Editing a minibinder against an ABC transporter ATP-binding protein

Target, from Ligilactobacillus (possibly one domain of the protein): MTTALEVKHINKKYKNKVVLNDINFSIQSGEIVALIGKNGAGKSTLINIITKLIQQDSGQSKIFEKEKFDRNLIGVMMQENISLDRITVKEIIKLIRTYYRNPMSYQAILALSELQNYTNHPMDKLSGGQKRKLQFALTLAGNPDLIFLDEPTVGMDAESRTKFWKHIDELKKQGKTFLITSHYLEELEKVANRFIFLHNQKIIFDGSLNEMGKQLKKVQVTFNSELIEDIFNKLPAVLRVSELNHHYTLITSDVNSLITQLVPYLSAIDNLEIRQQNLDTLMDSLIRNEE

Starting binder, 86 residues: MLKEILEKVNVNDPLEIYIAIYEFMKEKKPDDFTEEDIEEIKEVVKKLKKLLGKPSAEEKIFGAYQVAYEDASEEKAKKFVEKLFK

Folding the sequences together gives this model.
Amino acid sequence: MTTALEVKHINKKYKNKVVLNDINFSIQSGEIVALIGKNGAGKSTLINIITKLIQQDSGQSKIFEKEKFDRNLIGVMMQENISLDRITVKEIIKLIRTYYRNPMSYQAILALSELQNYTNHPMDKLSGGQKRKLQFALTLAGNPDLIFLDEPTVGMDAESRTKFWKHIDELKKQGKTFLITSHYLEELEKVANRFIFLHNQKIIFDGSLNEMGKQLKKVQVTFNSELIEDIFNKLPAVLRVSELNHHYTLITSDVNSLITQLVPYLSAIDNLEIRQQNLDTLMDSLIRNEE
Amino acid sequence: MLKEILEKVNVNDPLEIYIAIYEFMKEKKPDDFTEEDIEEIKEVVKKLKKLLGKPSAEEKIFGAYQVAYEDASEEKAKKFVEKLFK
């Protein structure tokens, strides 16, 4: 087991606004780690500090056990695209290959970008999705061991996102390590094996999705009913009731008790379903517990 | 102008600095650089040197020159690098 990334006591503020407050975690080689949190929670700031694009106020980070790490070992894909109009696809691939010590071949990078018919096109004339595919290919061009991906699928259609995540899984099987942010939480759930939740400048959770679910143990029960909401609000196992057009959603931490309490009303209930909470609702529950 | 290009990139990222220098060389050939152009490039190269170290920064500029001017001699590329790192 090799530690790919170690972050100890990282703090950062801008003027008087704290952005990161005593951030601590590590990543082992071969992990796909999702860094989750709302926009403005400090995710990009943390990645920028870790990759030495900006300086922290205090604390330390190490990549492969070194503060002054070899930049050939990492790939960084930030959300912002470079808006330059003189460099073609062919030229940027050639240029990036000279930047790295042991780069991928030109043809391999071009294939990964899916821009075989656009080699003479300026970068800034590509569509948003094409720019993301190019940026992803360039991120991998140095054959990195640790890859940071900040919103990598923004601007991609659904087919392209599916291909992207499949490629991430293939790279993981080769021993690559990832720290990824994304708005597509359902897709992250399928690829990441560990979740770090950044909220109010702090890490409030670090663990597997299974560990998060066990800690919160909340389940949704949904159905249609003409009965009034007050009936369900009074059930002891119900933590929350919502209703829209006779469609009810009940939240419980004890589904067997709730089902038992619903038995007298089953003749007036249709389409009963029991659903696990998704990552988004688990995050909301963690925020409420922290406050 | 290199300043205008630098406004479009993250000047703390050595890769983006590297790309910006290449963009400038596409805009204006090194033989046509004014004293002001040279001063601007030297300031950016100081940043690149601080981020990557001198041998690595020199290697990057040499490579960028060769990509921009495929027919240029290695000697011409070396002179360009020497001029920027003096």

The target site combined a largely hydrophobic helical surface (Ile92, Leu95, Ile96, Tyr99) with a loop running from Ile82 to Ile87. The charged Arg71, Arg86, Glu91 and Lys94 lay around it. The binder met this site mainly through its second helix, with further contacts from its first and fourth helices and its loops.

All structures and binding effects described here were predicted by computer, not measured. Each design was made from the best one so far, called the parent, and compared with it.

1. L15M/E27P left predicted binding about the same. In the binder's second helix, Met15 kept leucine's contacts with target Ile96 and Tyr99 and also reached Tyr100, while Pro27 nearly lost the glutamate's contact with target Arg86. Either both edits mattered little or they offset each other. Neither was kept.

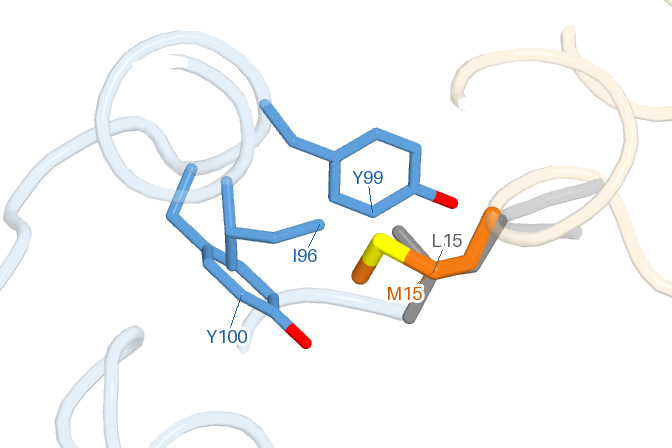
L15M beside target Ile96, Tyr99 and Tyr100, with the old side chain gray, the new one orange and target residues blue. The close-ups each come from a single predicted structure, whose polar contacts are dashed; some don't hold up in repeat predictions, and the text doesn't count them.

2. N12M/E23D made the modelled interaction far weaker and was dropped. Binder Glu23 had lain along target Leu84, Arg86 and Ile87, hydrogen-bonding to the Arg86 backbone. The shorter aspartate traded that bond for a salt bridge with Arg86, while loop residue Met12 only grazed target Leu53. Glutamate's reach may suit the target's loop better, but either edit could have been responsible.

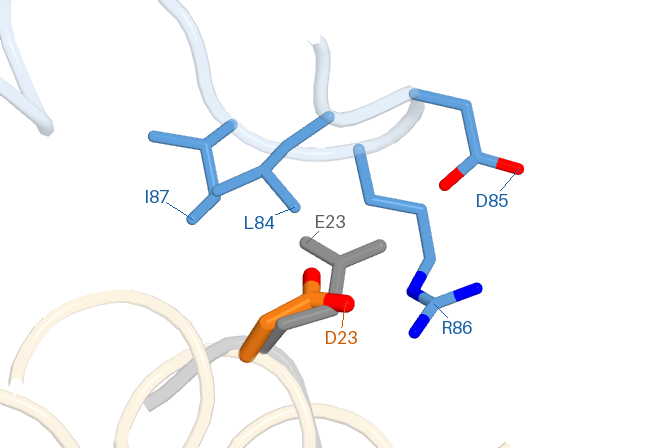
E23D with target Leu84, Asp85, Arg86 and Ile87.

3. With S56E, the modelled interaction held level. Neither serine nor glutamate at this position in the binder's fourth helix made a steady contact with the target, so the new charge had no lasting partner. The parent stayed.

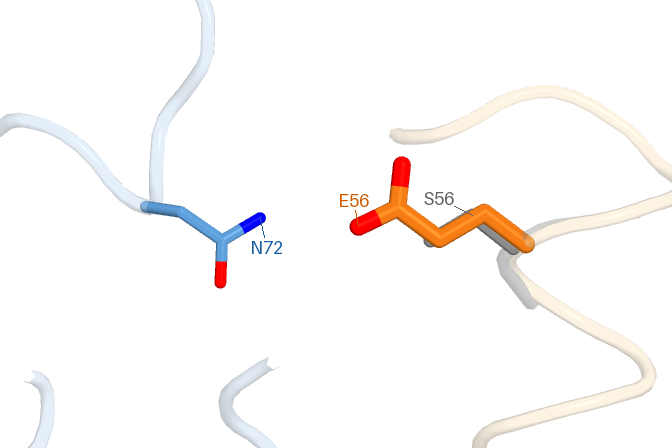
S56E near target Asn72.

4. K60L was predicted to bind better. Lys60, in the binder's fourth helix, had rested against target Tyr99 and hydrogen-bonded to its backbone. Leucine gave up the bond but kept the packing. A nonpolar side chain can cover an aromatic ring without the cost of partly burying a charge, which may explain the gain. This design became the parent.

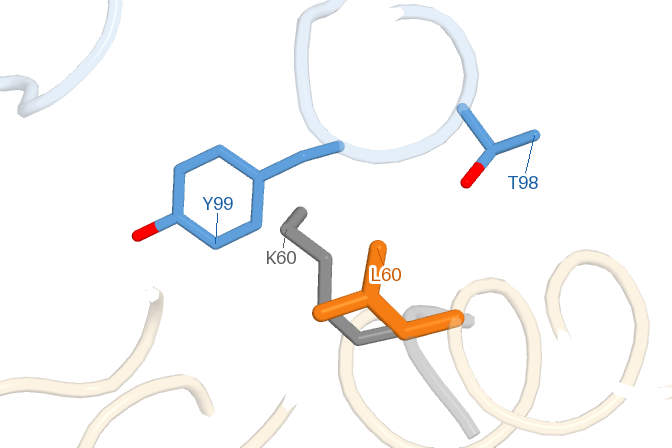
K60L with target Thr98 and Tyr99.

5. L15V made no real difference to predicted binding and was not kept. The shorter valine still touched target Tyr99 but no longer reached Ile96, suggesting that this contact from binder position 15 was dispensable.

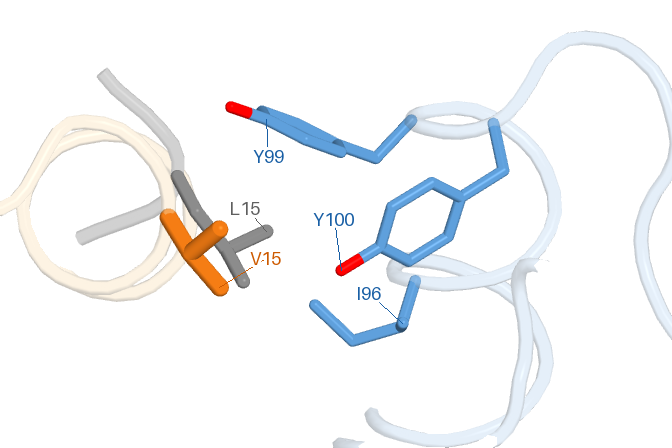
L15V with target Ile96, Tyr99 and Tyr100.

6. Predicted binding was also steady after E16Q. In the binder's second helix, glutamine lay against target Ile82 just as glutamate had. The two are similar in shape, and the charge apparently mattered little beside a nonpolar partner. Glu16 stayed.

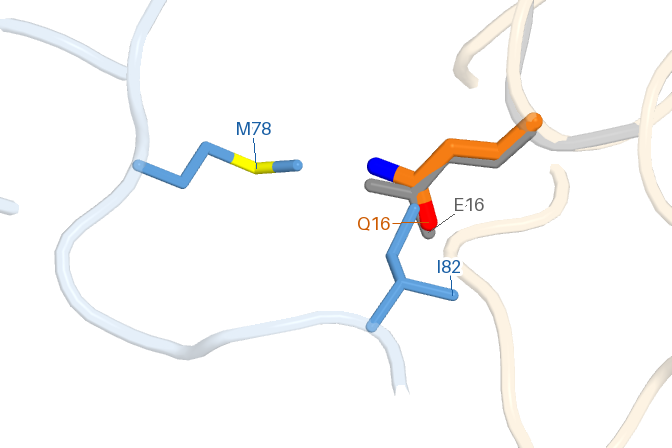
E16Q with target Met78 and Ile82.

7. The modelled interaction got much weaker with L60Y/E70A, and the pair was discarded. Binder Tyr60 still met target Tyr99, but Ala70, in a binder loop, could not keep glutamate's salt bridge with target Lys94. Binder Glu23 also lost hydrogen bonds to the backbone of target Asp85 and Ile87. The missing charge pair, the bulkier ring or both could account for the drop.

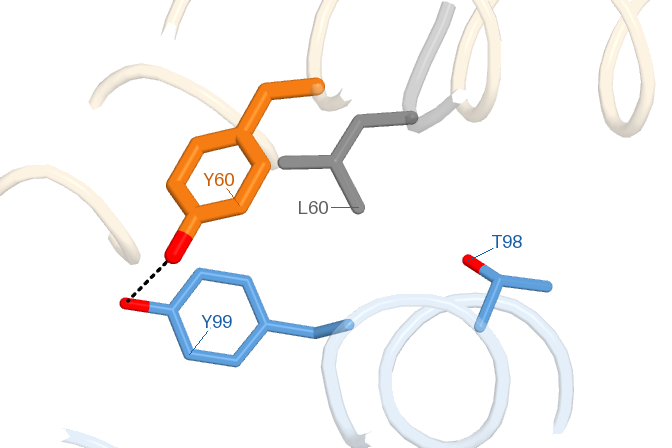
L60Y with target Thr98 and Tyr99.

8. Y22F/S56E strengthened the modelled interaction and became the parent. Phe22, in the binder's second helix, kept tyrosine's contacts with target Ile87, Glu91 and Leu95, without carrying a hydroxyl into that mostly nonpolar patch. Binder Glu56 now formed a salt bridge with target Arg71. Elsewhere, binder Ile5 reached target Leu84, and the Leu15 backbone hydrogen-bonded to target Tyr99. S56E alone had been neutral on an earlier parent, so the gain may have come from Phe22 or from the combination.

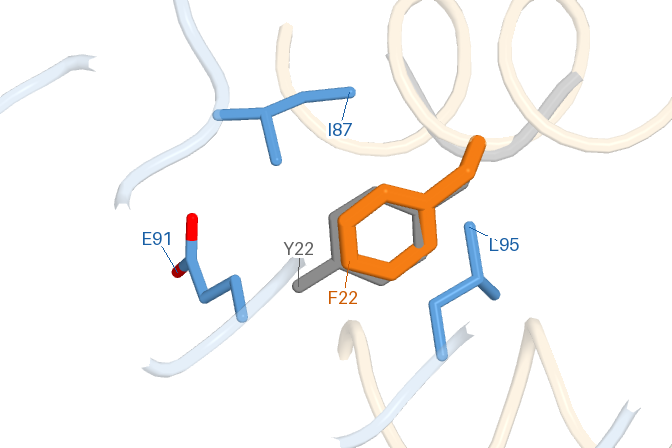
Y22F with target Ile87, Glu91 and Leu95.

9. V67F was predicted to bind far worse and was rejected. Valine, in the binder's fourth helix, had touched only target Lys94, whereas phenylalanine also reached Leu95 and Thr98. However, binder Ile5 lost target Leu84, Phe22 lost target Glu91, and the Leu15 backbone bond disappeared. The large ring probably shifted the binder's seating, so its added contacts came at the expense of others.

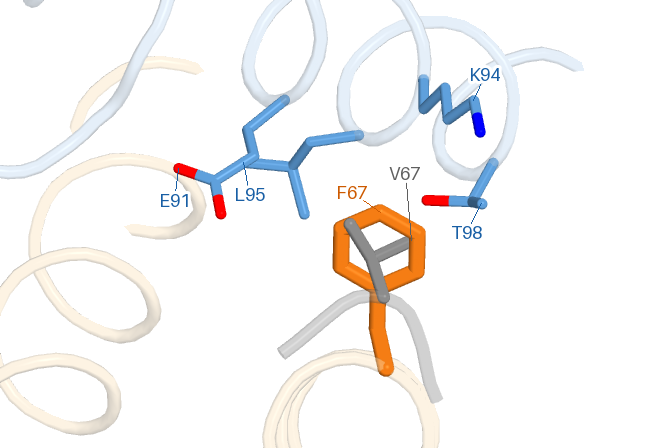
V67F with target Glu91, Lys94, Leu95 and Thr98.

10. K8L neither strengthened nor weakened the modelled interaction appreciably. From the binder's first helix, leucine touched target Leu84 as lysine had. The hydrocarbon part of lysine may already have supplied what this contact needed, and Lys8 remained.

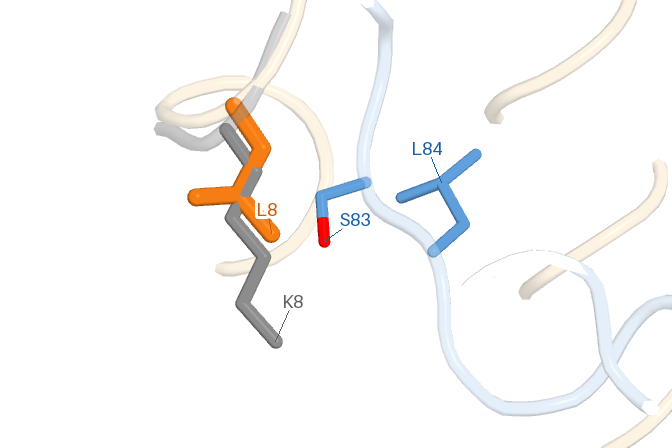
K8L with target Ser83 and Leu84.

11. L15A/L60V sharply weakened the modelled interaction and was not kept. Both smaller binder residues still touched target Tyr99, but Ala15 lost target Ile96, as did binder Ile19. Valine at position 15 had been tolerated, so trimming further, or on both sides of Tyr99 at once, may have left this hydrophobic surface poorly covered.

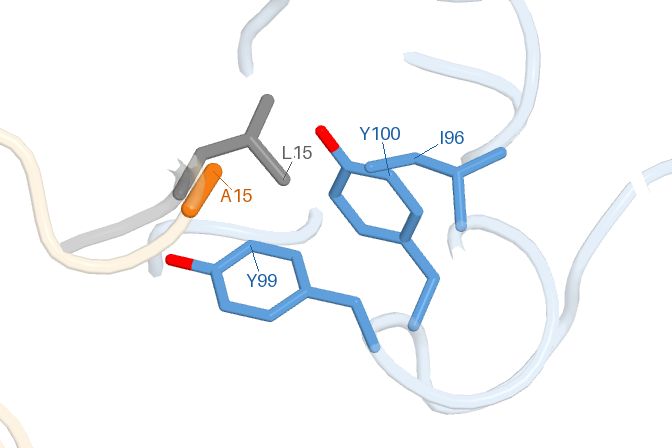
L15A with target Ile96, Tyr99 and Tyr100.

12. For N12Q/P14A, predicted binding was worse. Binder Gln12 only brushed target Lys52 and Leu53, like the asparagine before it, while Ala14 made fuller contact with target Tyr99 than proline had. Farther off, binder Ile5 and Lys8 lost target Leu84, and Glu16 lost target Ile82. Proline may have helped set the start of the second helix, though the edits were not separated. Both were dropped.

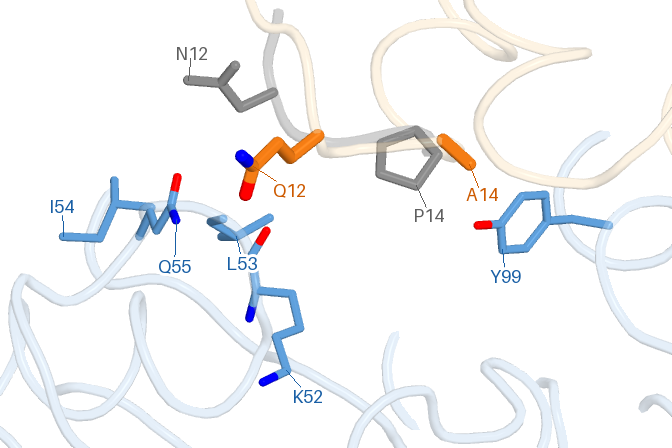
N12Q/P14A with target Lys52, Leu53, Ile54, Gln55 and Tyr99.

13. I5V/F22N was predicted to bind much worse, so the parent stood. Binder Val5 hardly reached target Leu84, and Asn22 kept target Leu95 but lost Ile87 and Glu91. Replacing a broad ring with a small polar amide plausibly left that patch underfilled, although the shorter residue at position 5 may have contributed.

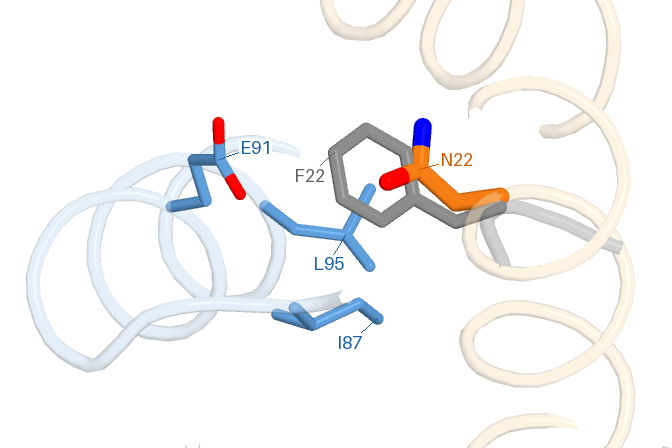
F22N with target Ile87, Glu91 and Leu95.

14. The modelled interaction got weaker with L60G, which was discarded. Lacking a side chain, binder Gly60 made no steady contact with target Tyr99. Binder Tyr18 also lost target Leu95 and its hydrogen bond to Thr98, and the Leu15 backbone bond vanished. Leu60 thus seemed to support neighbouring contacts, and glycine may also have loosened the helix.

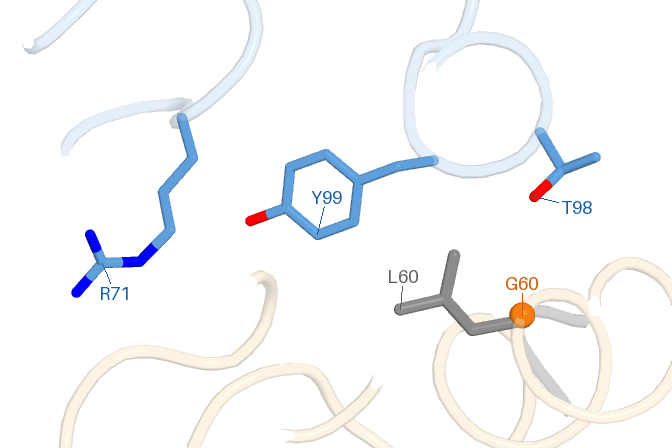
L60G with target Arg71, Thr98 and Tyr99.

15. D13F left the modelled interaction essentially unchanged. In the binder loop before the second helix, phenylalanine kept aspartate's contact with target Leu53 and added Val76 and Met78. These contacts do not explain why the extra hydrophobic coverage brought no gain. Asp13 stayed.

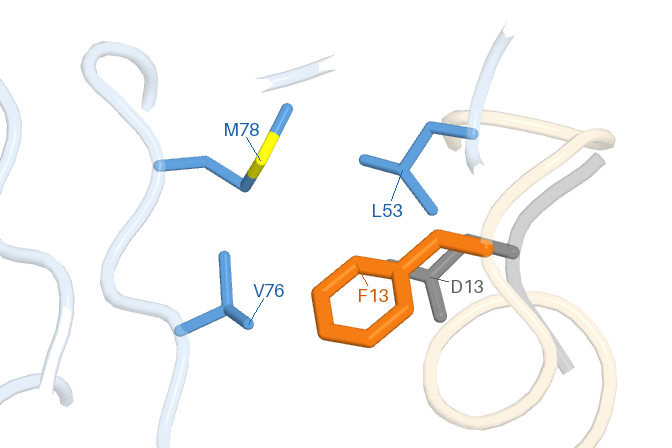
D13F with target Leu53, Val76 and Met78.

16. Y18V/L60D was predicted to bind about as well as the parent and did not replace it. Binder Val18 kept target Leu95 but lost tyrosine's contact with Tyr99 and its hydrogen bond to Thr98. Binder Asp60 still touched Tyr99 and added a salt bridge with target Arg71. The new charge pair may have offset the losses, showing that a nonpolar residue was not the only option at position 60.

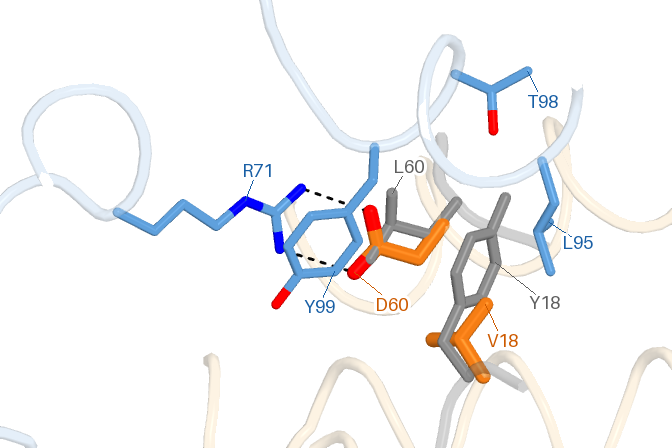
Y18V/L60D with target Arg71, Leu95, Thr98 and Tyr99.

17. F22Y/L52E weakened the modelled interaction and was set aside. Binder Tyr22 touched the same target residues as phenylalanine. In the third helix, Leu52 had only skimmed target Arg71, and its replacement hydrogen-bonded to target Tyr99. Meanwhile, binder Glu56 lost its Arg71 salt bridge and the Leu15 backbone lost its bond to Tyr99. Either the restored hydroxyl or the new charge could have disturbed them.

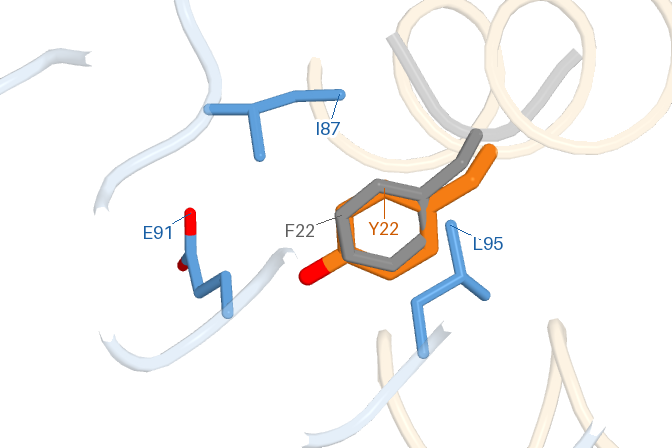
F22Y with target Ile87, Glu91 and Leu95.

The best overall was design 8, which carried Y22F/S56E/K60L and was predicted to bind better than the start, with a confidently modelled interface.

Final sequence: MLKEILEKVNVNDPLEIYIAIFEFMKEKKPDDFTEEDIEEIKEVVKKLKKLLGKPEAEELIFGAYQVAYEDASEEKAKKFVEKLFK

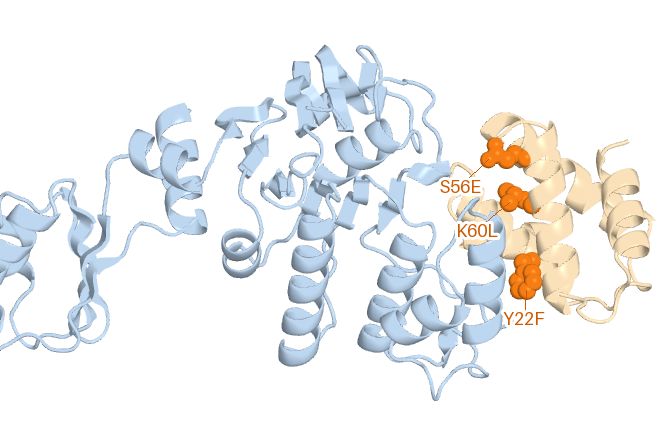
The final complex, with the target pale blue, the binder pale orange and side chains that differ from the start as orange spheres.

For this target, the predictions favor a well-covered hydrophobic surface with charge pairs at its edges. The binder's second helix carried most of the interface, with Leu15, Tyr18, Ile19 and Phe22 spanning target Ile87, Ile92, Leu95, Ile96 and Tyr99. Phenylalanine was the favored choice at binder position 22, and a medium-sized nonpolar residue suited position 15. Position 60 needed a side chain against target Tyr99, preferably leucine, although aspartate was tolerated alongside Y18V. Around the edges, the favored design kept binder Glu23 on the target's loop backbone and paired binder Lys26, Glu27, Glu56 and Glu70 with target Glu91, Arg86, Arg71 and Lys94, respectively.

The predictions argue against a bulky ring at binder position 67 and glycine at 60. From paired edits, they also caution against shrinking 15 and 60 together, placing a small polar residue at 22, shortening Glu23 or removing the charge at 70. Added hydrophobicity at positions 8 and 13 brought no predicted benefit, and a new contact was not by itself a sign of a better design.